# Fitting a minibinder to a Kocuria polyketide cyclase

The site on this target, a polyketide cyclase from Kocuria, mixes aromatic and aliphatic side chains with charged ones across helices, strands and loops. A binder has to cover the oily groups without crowding them, while leaving polar groups either a partner or access to water.

Target sequence: MSVVDVQKNLDVAQLTLVAELDAPVTTAWNLYANQQFVEKWWGPPRYPATFTNHDLTPGATVNYFMTGPDGEKYHGLWQVQEVTPEREIHFTDRFADSHGQVDAALPASDVVVAFEALDGNRSRITTVTTITSREDLEEVLKMGAEEGTVQAMNQMDALLESAA

Starting minibinder, 68 residues: SEEDRIFRRAAIRVLYRAMYQGASIEELFREISQDEELSPDQKTRLKKIVLRYRNLDGGAAELLRRAR

Here is the predicted structure of the unmutated complex.
Amino acid sequence: MSVVDVQKNLDVAQLTLVAELDAPVTTAWNLYANQQFVEKWWGPPRYPATFTNHDLTPGATVNYFMTGPDGEKYHGLWQVQEVTPEREIHFTDRFADSHGQVDAALPASDVVVAFEALDGNRSRITTVTTITSREDLEEVLKMGAEEGTVQAMNQMDALLESAA
Amino acid sequence: SEEDRIFRRAAIRVLYRAMYQGASIEELFREISQDEELSPDQKTRLKKIVLRYRNLDGGAAELLRRAR
Repeated sequence: MSVVDVQKNLDVAQLTLVAELDAPVTTAWNLYANQQFVEKWWGPPRYPATFTNHDLTPGATVNYFMTGPDGEKYHGLWQVQEVTPEREIHFTDRFADSHGQVDAALPASDVVVAFEALDGNRSRITTVTTITSREDLEEVLKMGAEEGTVQAMNQMDALLESAA
Repeated sequence: SEEDRIFRRAAIRVLYRAMYQGASIEELFREISQDEELSPDQKTRLKKIVLRYRNLDGGAAELLRRAR
């Protein structure tokens, strides 16, 4: 998997990442659609994710937590908006407490993931993340969100290699 | 509002520090306390959010006592 484009569009608070895989679109799709796969890459390195449910249907809430090195848990959720198998997933990613409650004052990410089949048993994933505001995006970038995205792609590569 | 923007930026920093950079609760509380843009009420609110989202039980009360 290689990142082929990164676009920062501050005026609309968007970060776009384009990655290409040496794998069919069904495999790319399963990075999100297979619970065992998404648990291995969604959290940062050494912060494995656990999804307490993984219902990718429109209107569903998907609950997860990451477990840190000392056993501490960081809860989040997806509010699933649209799912077109092997083509697109649209969800809002939010911080949550251990009871699944969100605080509207905390930042949220609107995420659209598009999947495309390419020639030669290859595929492309385009991730468009829209954050609450330009200022929120600027802060996320300052904290190293672009580098964190590259780390997630490296974890996907390791997963795809071991699962083959 | 300006207050909402200030709070949201601080929340991004603190939660990213916790989740992606391994900051301890003690480090996070120190960083919140030292933030020059946050009001006292915003500092208190953000410390409570950190405790809720870290899912820490009995330790939460102890950290609040130490952070005073």

All structures and outcomes here are computed from models of the interface, not measured. Each design mutates the parent, meaning the best binder so far. The first parent is the starting sequence, which has no reliable modelled position on the target.

## Design 1

How is binding expected to change with Met19→Lys and Arg54→Phe?

Result: It is likely comparable to the parent's, and neither mutation is kept. Lys19, in binder helix 1, lies against target Gly144 and hydrogen bonds to its backbone. Phe54, in helix 3, only grazes target Pro44. The parent's placement is too uncertain to show what these contacts replace.

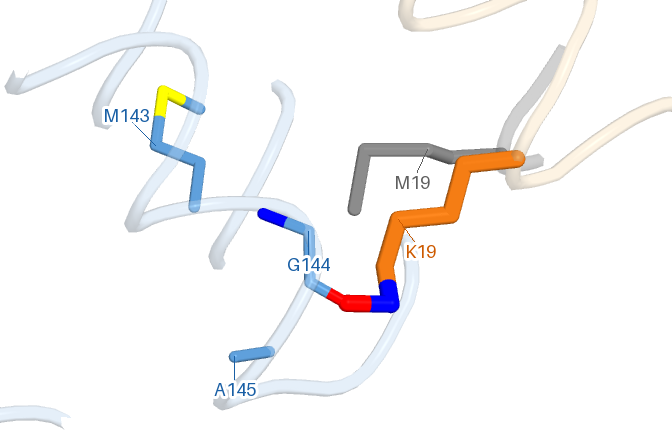
Met19→Lys near target Met143, Gly144 and Ala145, with the parent laid onto the new pose, the old side chain gray, the new one orange and target residues blue. Only one of the repeated predictions is pictured each time, with dashes for its possible hydrogen bonds; the text counts only contacts that most of the models share.

## Design 2

Is Ile12→Pro predicted to be beneficial, detrimental or neutral?

Result: Neutral in the prediction, so the parent stays. Proline lacks a backbone NH and usually disturbs a helix, here binder helix 1. Neither version docks convincingly, so the tie says little about what this position tolerates.

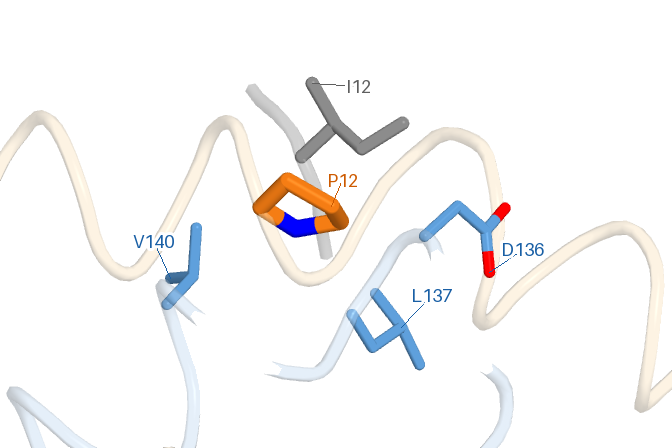
Ile12→Pro near target Asp136, Leu137 and Val140, with the parent laid onto the new pose.

## Design 3

Does Ala18→Ile compromise predicted binding?

Result: Yes, it is expected to weaken binding, and it is dropped. A methyl group in binder helix 1 becomes a larger, branched side chain. Crowding is possible, but neither complex is modelled reliably enough for contacts to explain the loss.

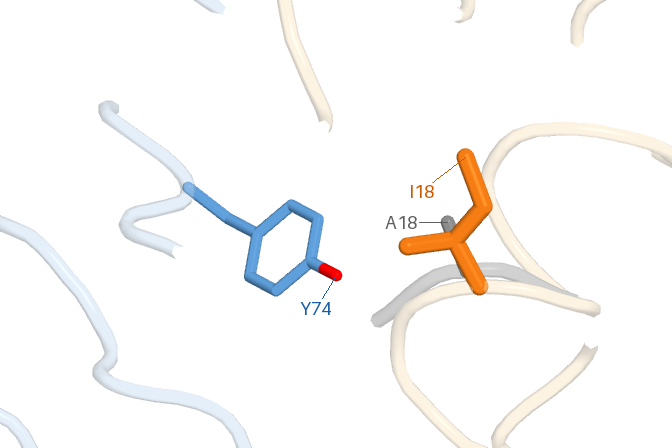
Ala18→Ile beside target Tyr74.

## Design 4

What is the expected effect of Arg13→Asn?

Result: Binding is likely similar to the parent's, and the mutation is set aside. A long, positive side chain in binder helix 1 becomes short and neutral. Asn13 finds no consistent partner on the target, and the parent's uncertain placement leaves the role of Arg13 unknown.

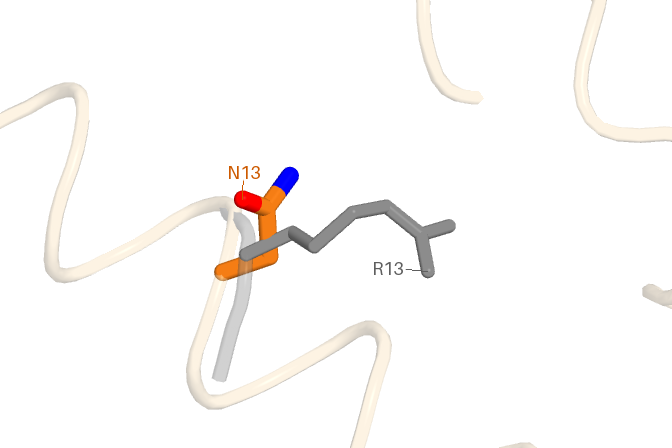
Arg13→Asn, with the parent laid onto the new pose and no target residue close enough to draw.

## Design 5

Which label fits the prediction for Ala18→Gly: beneficial, detrimental or neutral?

Result: Beneficial in the model, and this design becomes the parent. The binder now takes a defined position, with the backbone of Gly18 in helix 1 hydrogen bonding to target Tyr74.

Glycine normally costs a helix some stability, but having no side chain permits a very close approach. Since isoleucine fares worse than alanine and glycine fares better, space beside the tyrosine is probably tight.

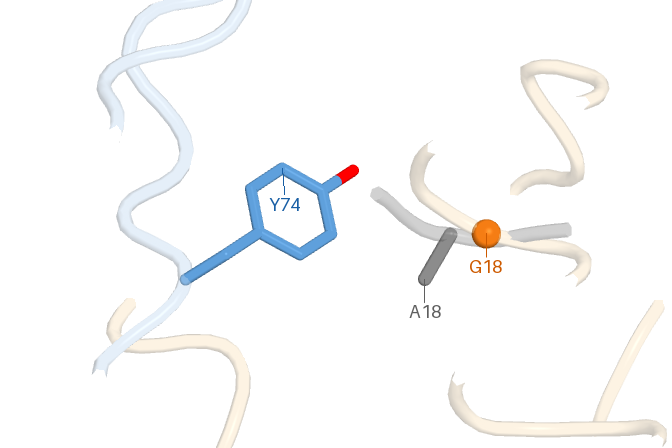
Ala18→Gly beside target Tyr74.

## Design 6

Do Ile12→Leu and Tyr16→Phe together compromise predicted binding?

Result: Yes, predicted binding suffers, and the pair is discarded. Both helix 1 positions keep their neighbours. Leu12, like isoleucine, touches target Pro107, Asp136, Glu139 and Val140. Phe16, like tyrosine, rests against target Phe95, Val140, Met143 and Ala145.

These unchanged contacts do not explain the loss. The shifted branch point or the missing hydroxyl could matter, but their effects cannot be separated.

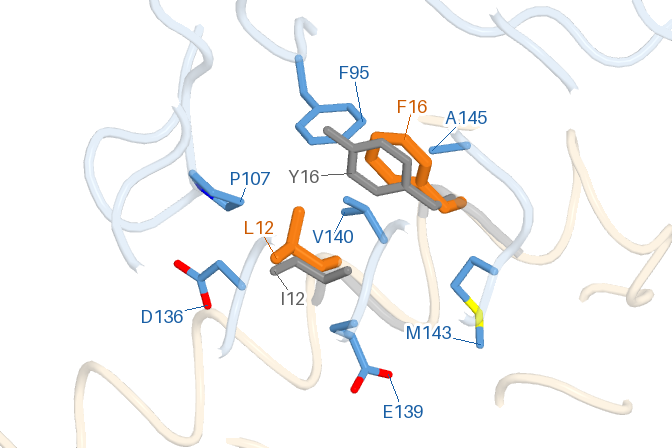
Ile12→Leu and Tyr16→Phe among target Phe95, Pro107, Asp136, Glu139, Val140, Met143 and Ala145.

## Design 7

How is Arg8→Leu expected to compare with the parent?

Result: Binding is likely impaired, so Arg8 stays. In binder helix 1, this arginine lies against target Pro107 and Asp136 and forms a salt bridge with the aspartate. Leucine touches both but cannot pair with the charge, which probably accounts for some of the loss. Binder Tyr16 also separates from target Ala145, and binder Met19 from target Tyr47.

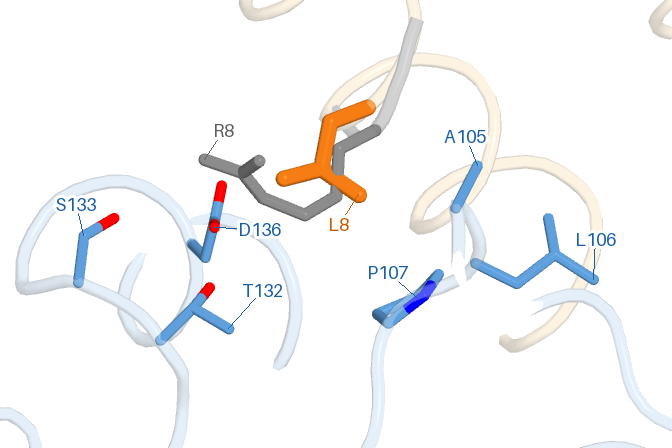
Arg8→Leu near target Ala105, Leu106, Pro107 and Asp136.

## Design 8

Is Phe7→Thr with Leu56→Gln predicted to be beneficial, detrimental or neutral?

Result: Detrimental to modelled binding, and neither is retained. In the parent, Phe7 in helix 1 covers target Ala105, while Leu56 in a binder loop leans on target Glu72. With polar residues at both positions, the binder's placement becomes unreliable. Lost nonpolar contact is a plausible cause, though either mutation could be responsible.

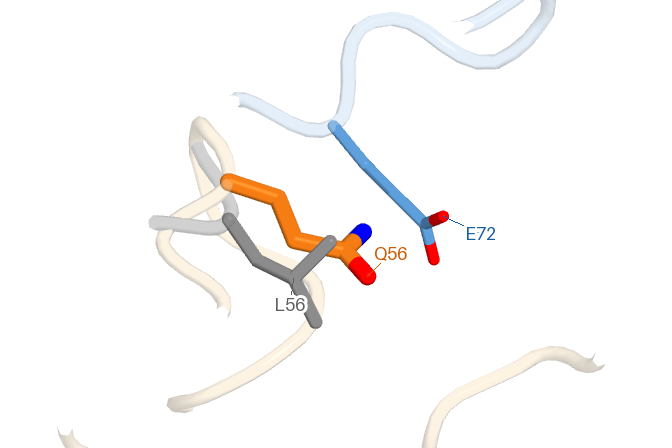
Leu56→Gln beside target Glu72.

## Design 9

Do Tyr53→Ile and Arg54→Leu compromise predicted binding?

Result: Yes, the predicted loss is large, and the parent stands. Its Tyr53, in helix 3, nestles among target Phe95, Ala96, Asp97 and Leu106 and hydrogen bonds to the backbone of target Gln101 and Asp103. Binder Arg54 forms a salt bridge with target Glu72, and both touches and hydrogen bonds to target Tyr74.

Aliphatic side chains can supply none of those polar links, and the design has no dependable docking position. How the damage divides between the mutations is unknown.

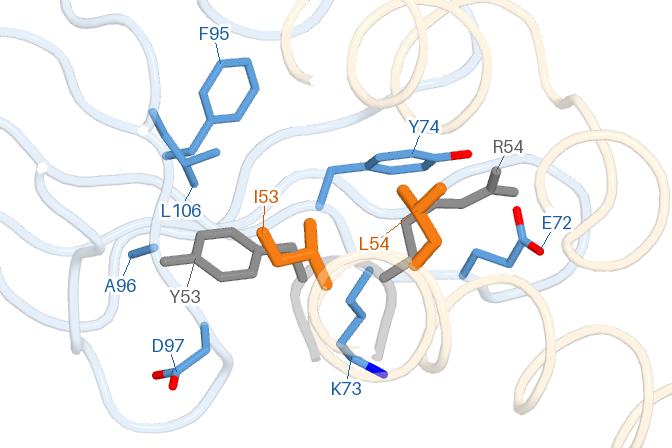
Tyr53→Ile and Arg54→Leu laid onto the parent's pose, near target Glu72, Tyr74, Phe95, Ala96, Asp97 and Leu106.

## Design 10

What binding outcome is expected for Arg8→Ile?

Result: Binding is likely weaker than the parent's, and the mutation is dropped. The salt bridge to target Asp136 disappears, and Ile8 only brushes that residue and target Ala105 and Pro107. Binder Phe7 loses target Ala105, and binder Tyr53 loses its hydrogen bond to the backbone of target Gln101. With leucine also falling short, position 8 appears to need arginine's charge and reach.

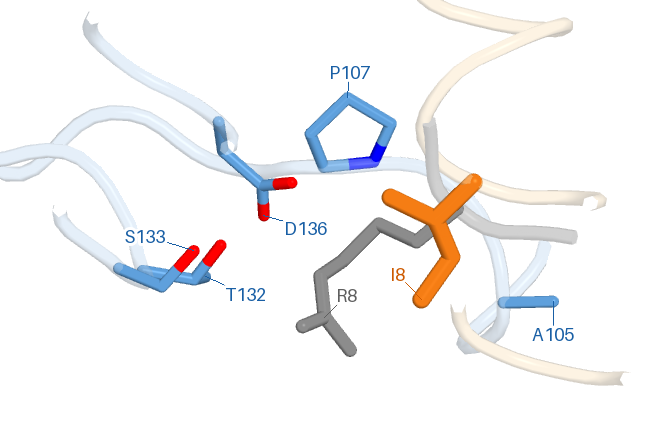
Arg8→Ile near target Ala105, Pro107 and Asp136.

## Design 11

Does the model make Met19→Val beneficial, detrimental or neutral?

Result: Detrimental in the prediction, so methionine remains. Met19 reaches from binder helix 1 to target Tyr47, Met66 and Tyr74, and its backbone hydrogen bonds to Tyr47. Valine holds no lasting contact, suggesting that a short, branched side chain cannot reach this oily cluster.

Other links go too: binder Tyr16 to target Ala145, binder Leu56 to target Glu72, and the hydrogen bond from binder Tyr53 to target Gln101.

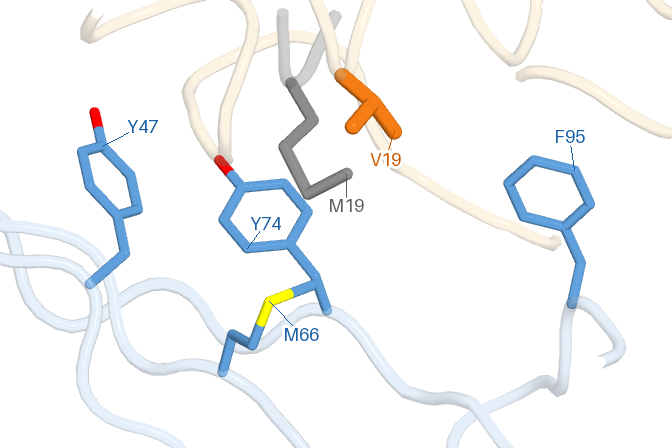
Met19→Val near target Tyr47, Met66, Tyr74 and Phe95.

## Design 12

Is predicted binding compromised by Gly18→Ala with Tyr53→Phe?

Result: Yes, binding is expected to be far weaker, and both are rejected. The model can no longer place the binder with any certainty. Alanine restores a methyl where the Gly18 backbone meets target Tyr74, undoing the change from design 5. Phenylalanine keeps the ring at position 53 but lacks the hydroxyl that could bond to the target's backbone. The reversal alone might explain much of the loss, so this does not establish that the hydroxyl is needed.

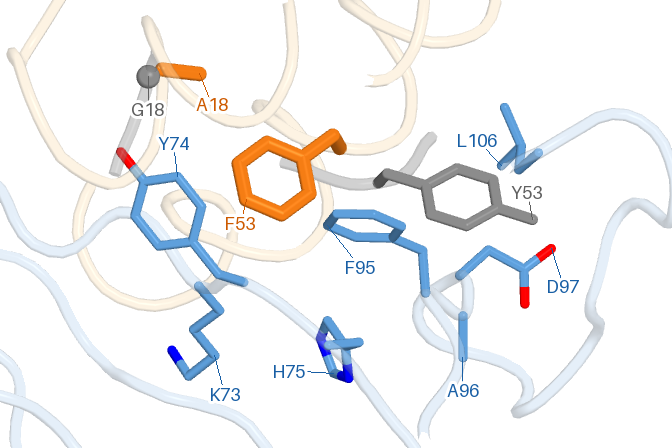
Gly18→Ala and Tyr53→Phe laid onto the parent's pose, near target Tyr74, His75, Phe95, Asp97 and Leu106.

## Design 13

How is binding expected to respond to Arg17→Ser and Asn55→Gly?

Result: It is likely improved, and both mutations pass into the new parent. Arg17 in binder helix 1 rests on target Met143, which serine only skims. Asn55, in a binder loop, makes a backbone-to-backbone hydrogen bond with target Lys73, and touches and hydrogen bonds to target Ser98. Glycine keeps only slight contact with Lys73, and binder Leu56 leaves target Glu72.

These lost contacts do not explain a gain. Smaller residues may let the binder settle more comfortably, but neither mutation can be credited alone.

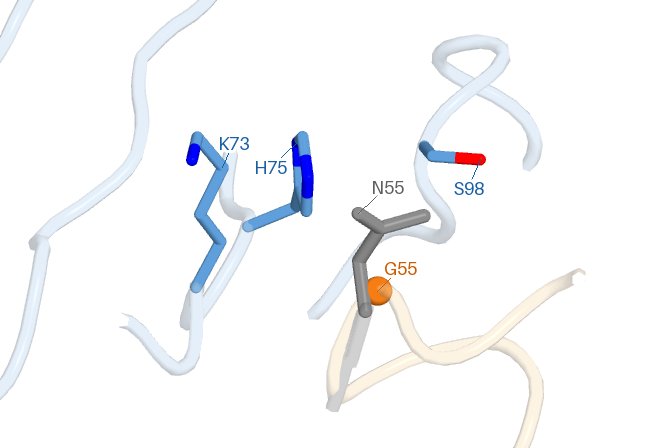
Asn55→Gly near target Lys73, His75 and Ser98.

## Design 14

Is Arg54→Leu on its own predicted to be beneficial, detrimental or neutral?

Result: Detrimental in the model, and Arg54 is kept. Leucine in binder helix 3 still lies against target Tyr74, but gives up the hydrogen bond to it and the salt bridge with target Glu72. Binder Arg9 gains contact with target Glu139 without making up the difference. This part of the site seems to suit a long, positive side chain better than a purely oily one.

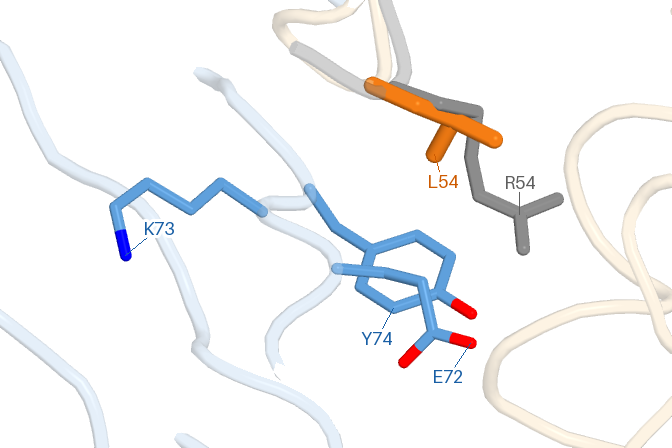
Arg54→Leu near target Glu72, Lys73 and Tyr74.

## Design 15

Does Arg52→Asn compromise predicted binding?

Result: No, it is a predicted improvement and becomes the parent. Asparagine in binder helix 3 still touches target Asp97, though arginine's salt bridge to it is gone.

Neighbouring binder Tyr53 changes partners, gaining target Tyr74 and His75 while losing Ala96, Asp97 and its hydrogen bond to the Asp103 backbone. Binder Arg9 also meets target Glu139. The shorter side chain may allow helix 3 to sit better against the target's strand, outweighing the lost charge pair.

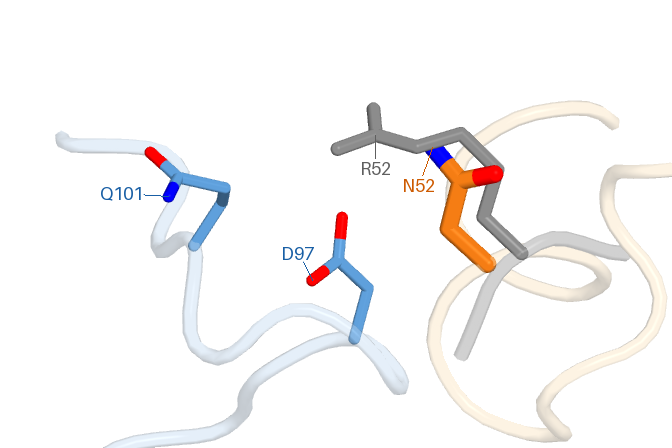
Arg52→Asn near target Asp97 and Gln101.

## Design 16

What is the expected outcome of Ile12→Phe?

Result: Binding is likely impaired by a wide margin, and isoleucine stays. Ile12 in binder helix 1 fits among target Pro107, Asp136, Glu139 and Val140. With phenylalanine, the complex has no trustworthy arrangement. The rigid ring is probably too bulky for this space. The earlier tie with proline is no guide, since that parent had no defined fit to disturb.

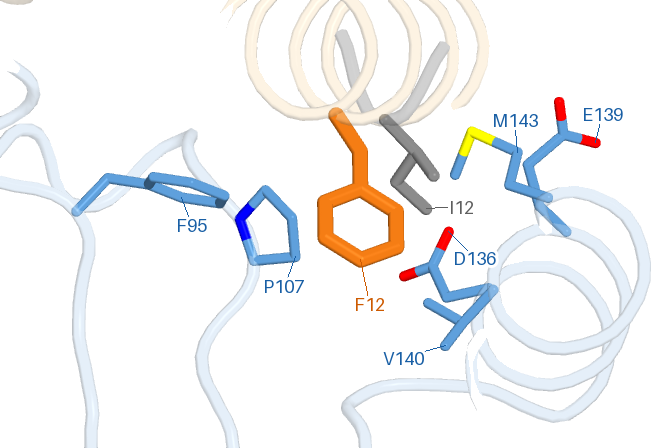
Ile12→Phe among target Phe95, Pro107, Asp136, Glu139, Val140 and Met143.

## Design 17

With Asn52 in the parent, is Arg54→Leu predicted to be beneficial, detrimental or neutral?

Result: Detrimental again in the prediction, so the parent is unchanged. Here Arg54 simply lies against target Tyr74, and leucine does the same, so contacts do not explain the difference. The salt bridge lost in design 14 is therefore unlikely to be the whole reason arginine is preferred. Longer-range attraction to target Glu72 may contribute.

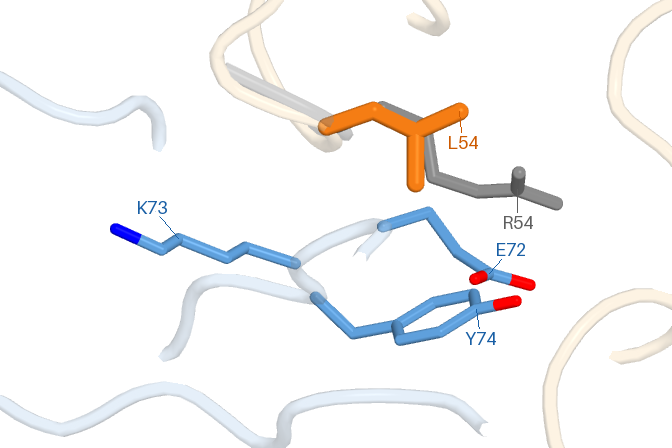
Arg54→Leu beside target Glu72, Lys73 and Tyr74.

## The best design

Design 15 is the best overall, carrying Arg17→Ser, Ala18→Gly, Arg52→Asn and Asn55→Gly. It is predicted to bind far better than the starting sequence, through a confidently modelled interface.

Final sequence: SEEDRIFRRAAIRVLYSGMYQGASIEELFREISQDEELSPDQKTRLKKIVLNYRGLDGGAAELLRRAR

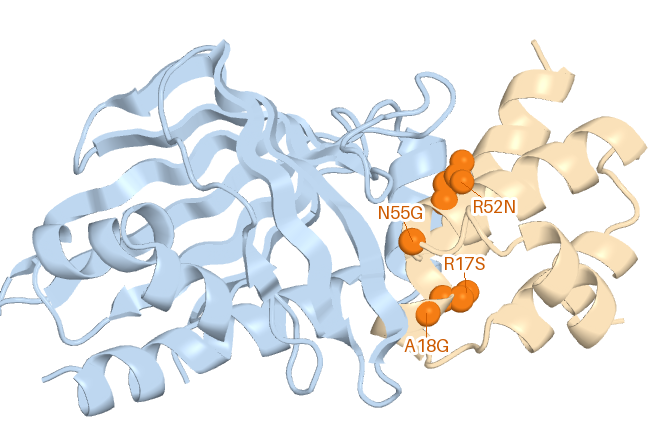
The whole final complex, with the target pale blue, the binder pale orange and side chains that differ from the start shown as orange spheres.

## What does this target want from a binder?

The predictions favor an interface carried by binder helices 1 and 3. In helix 1, they favor a positive Arg8 paired with target Asp136, a compact, branched Ile12 against target Pro107 and Val140, and a long, flexible Met19 reaching target Pro44, Tyr47, Met66 and Tyr74. Binder Leu15 and Tyr16 cover target Phe95, while Phe7 and Tyr20 extend the contact to target Ala105 and Ala145, respectively. None of these four is tested alone.

In helix 3, the modelled interface has the aromatic Tyr53 against target Tyr74, His75 and Phe95, with a backbone-to-backbone hydrogen bond to His75. Arginine is preferred to leucine at binder position 54, and the untested Arg45 pairs with target Asp103.

The predictions also favor smaller residues in particular places: glycine at binder position 18, asparagine at 52, and serine at 17 together with glycine at 55. They argue against a side chain at 18, a bulky ring at 12, a short, branched residue at 19, and aliphatic replacements for Arg8 or Arg54. Salt bridges are best judged individually, since predicted binding falls when Arg8 gives up its partner and rises when Arg52 does.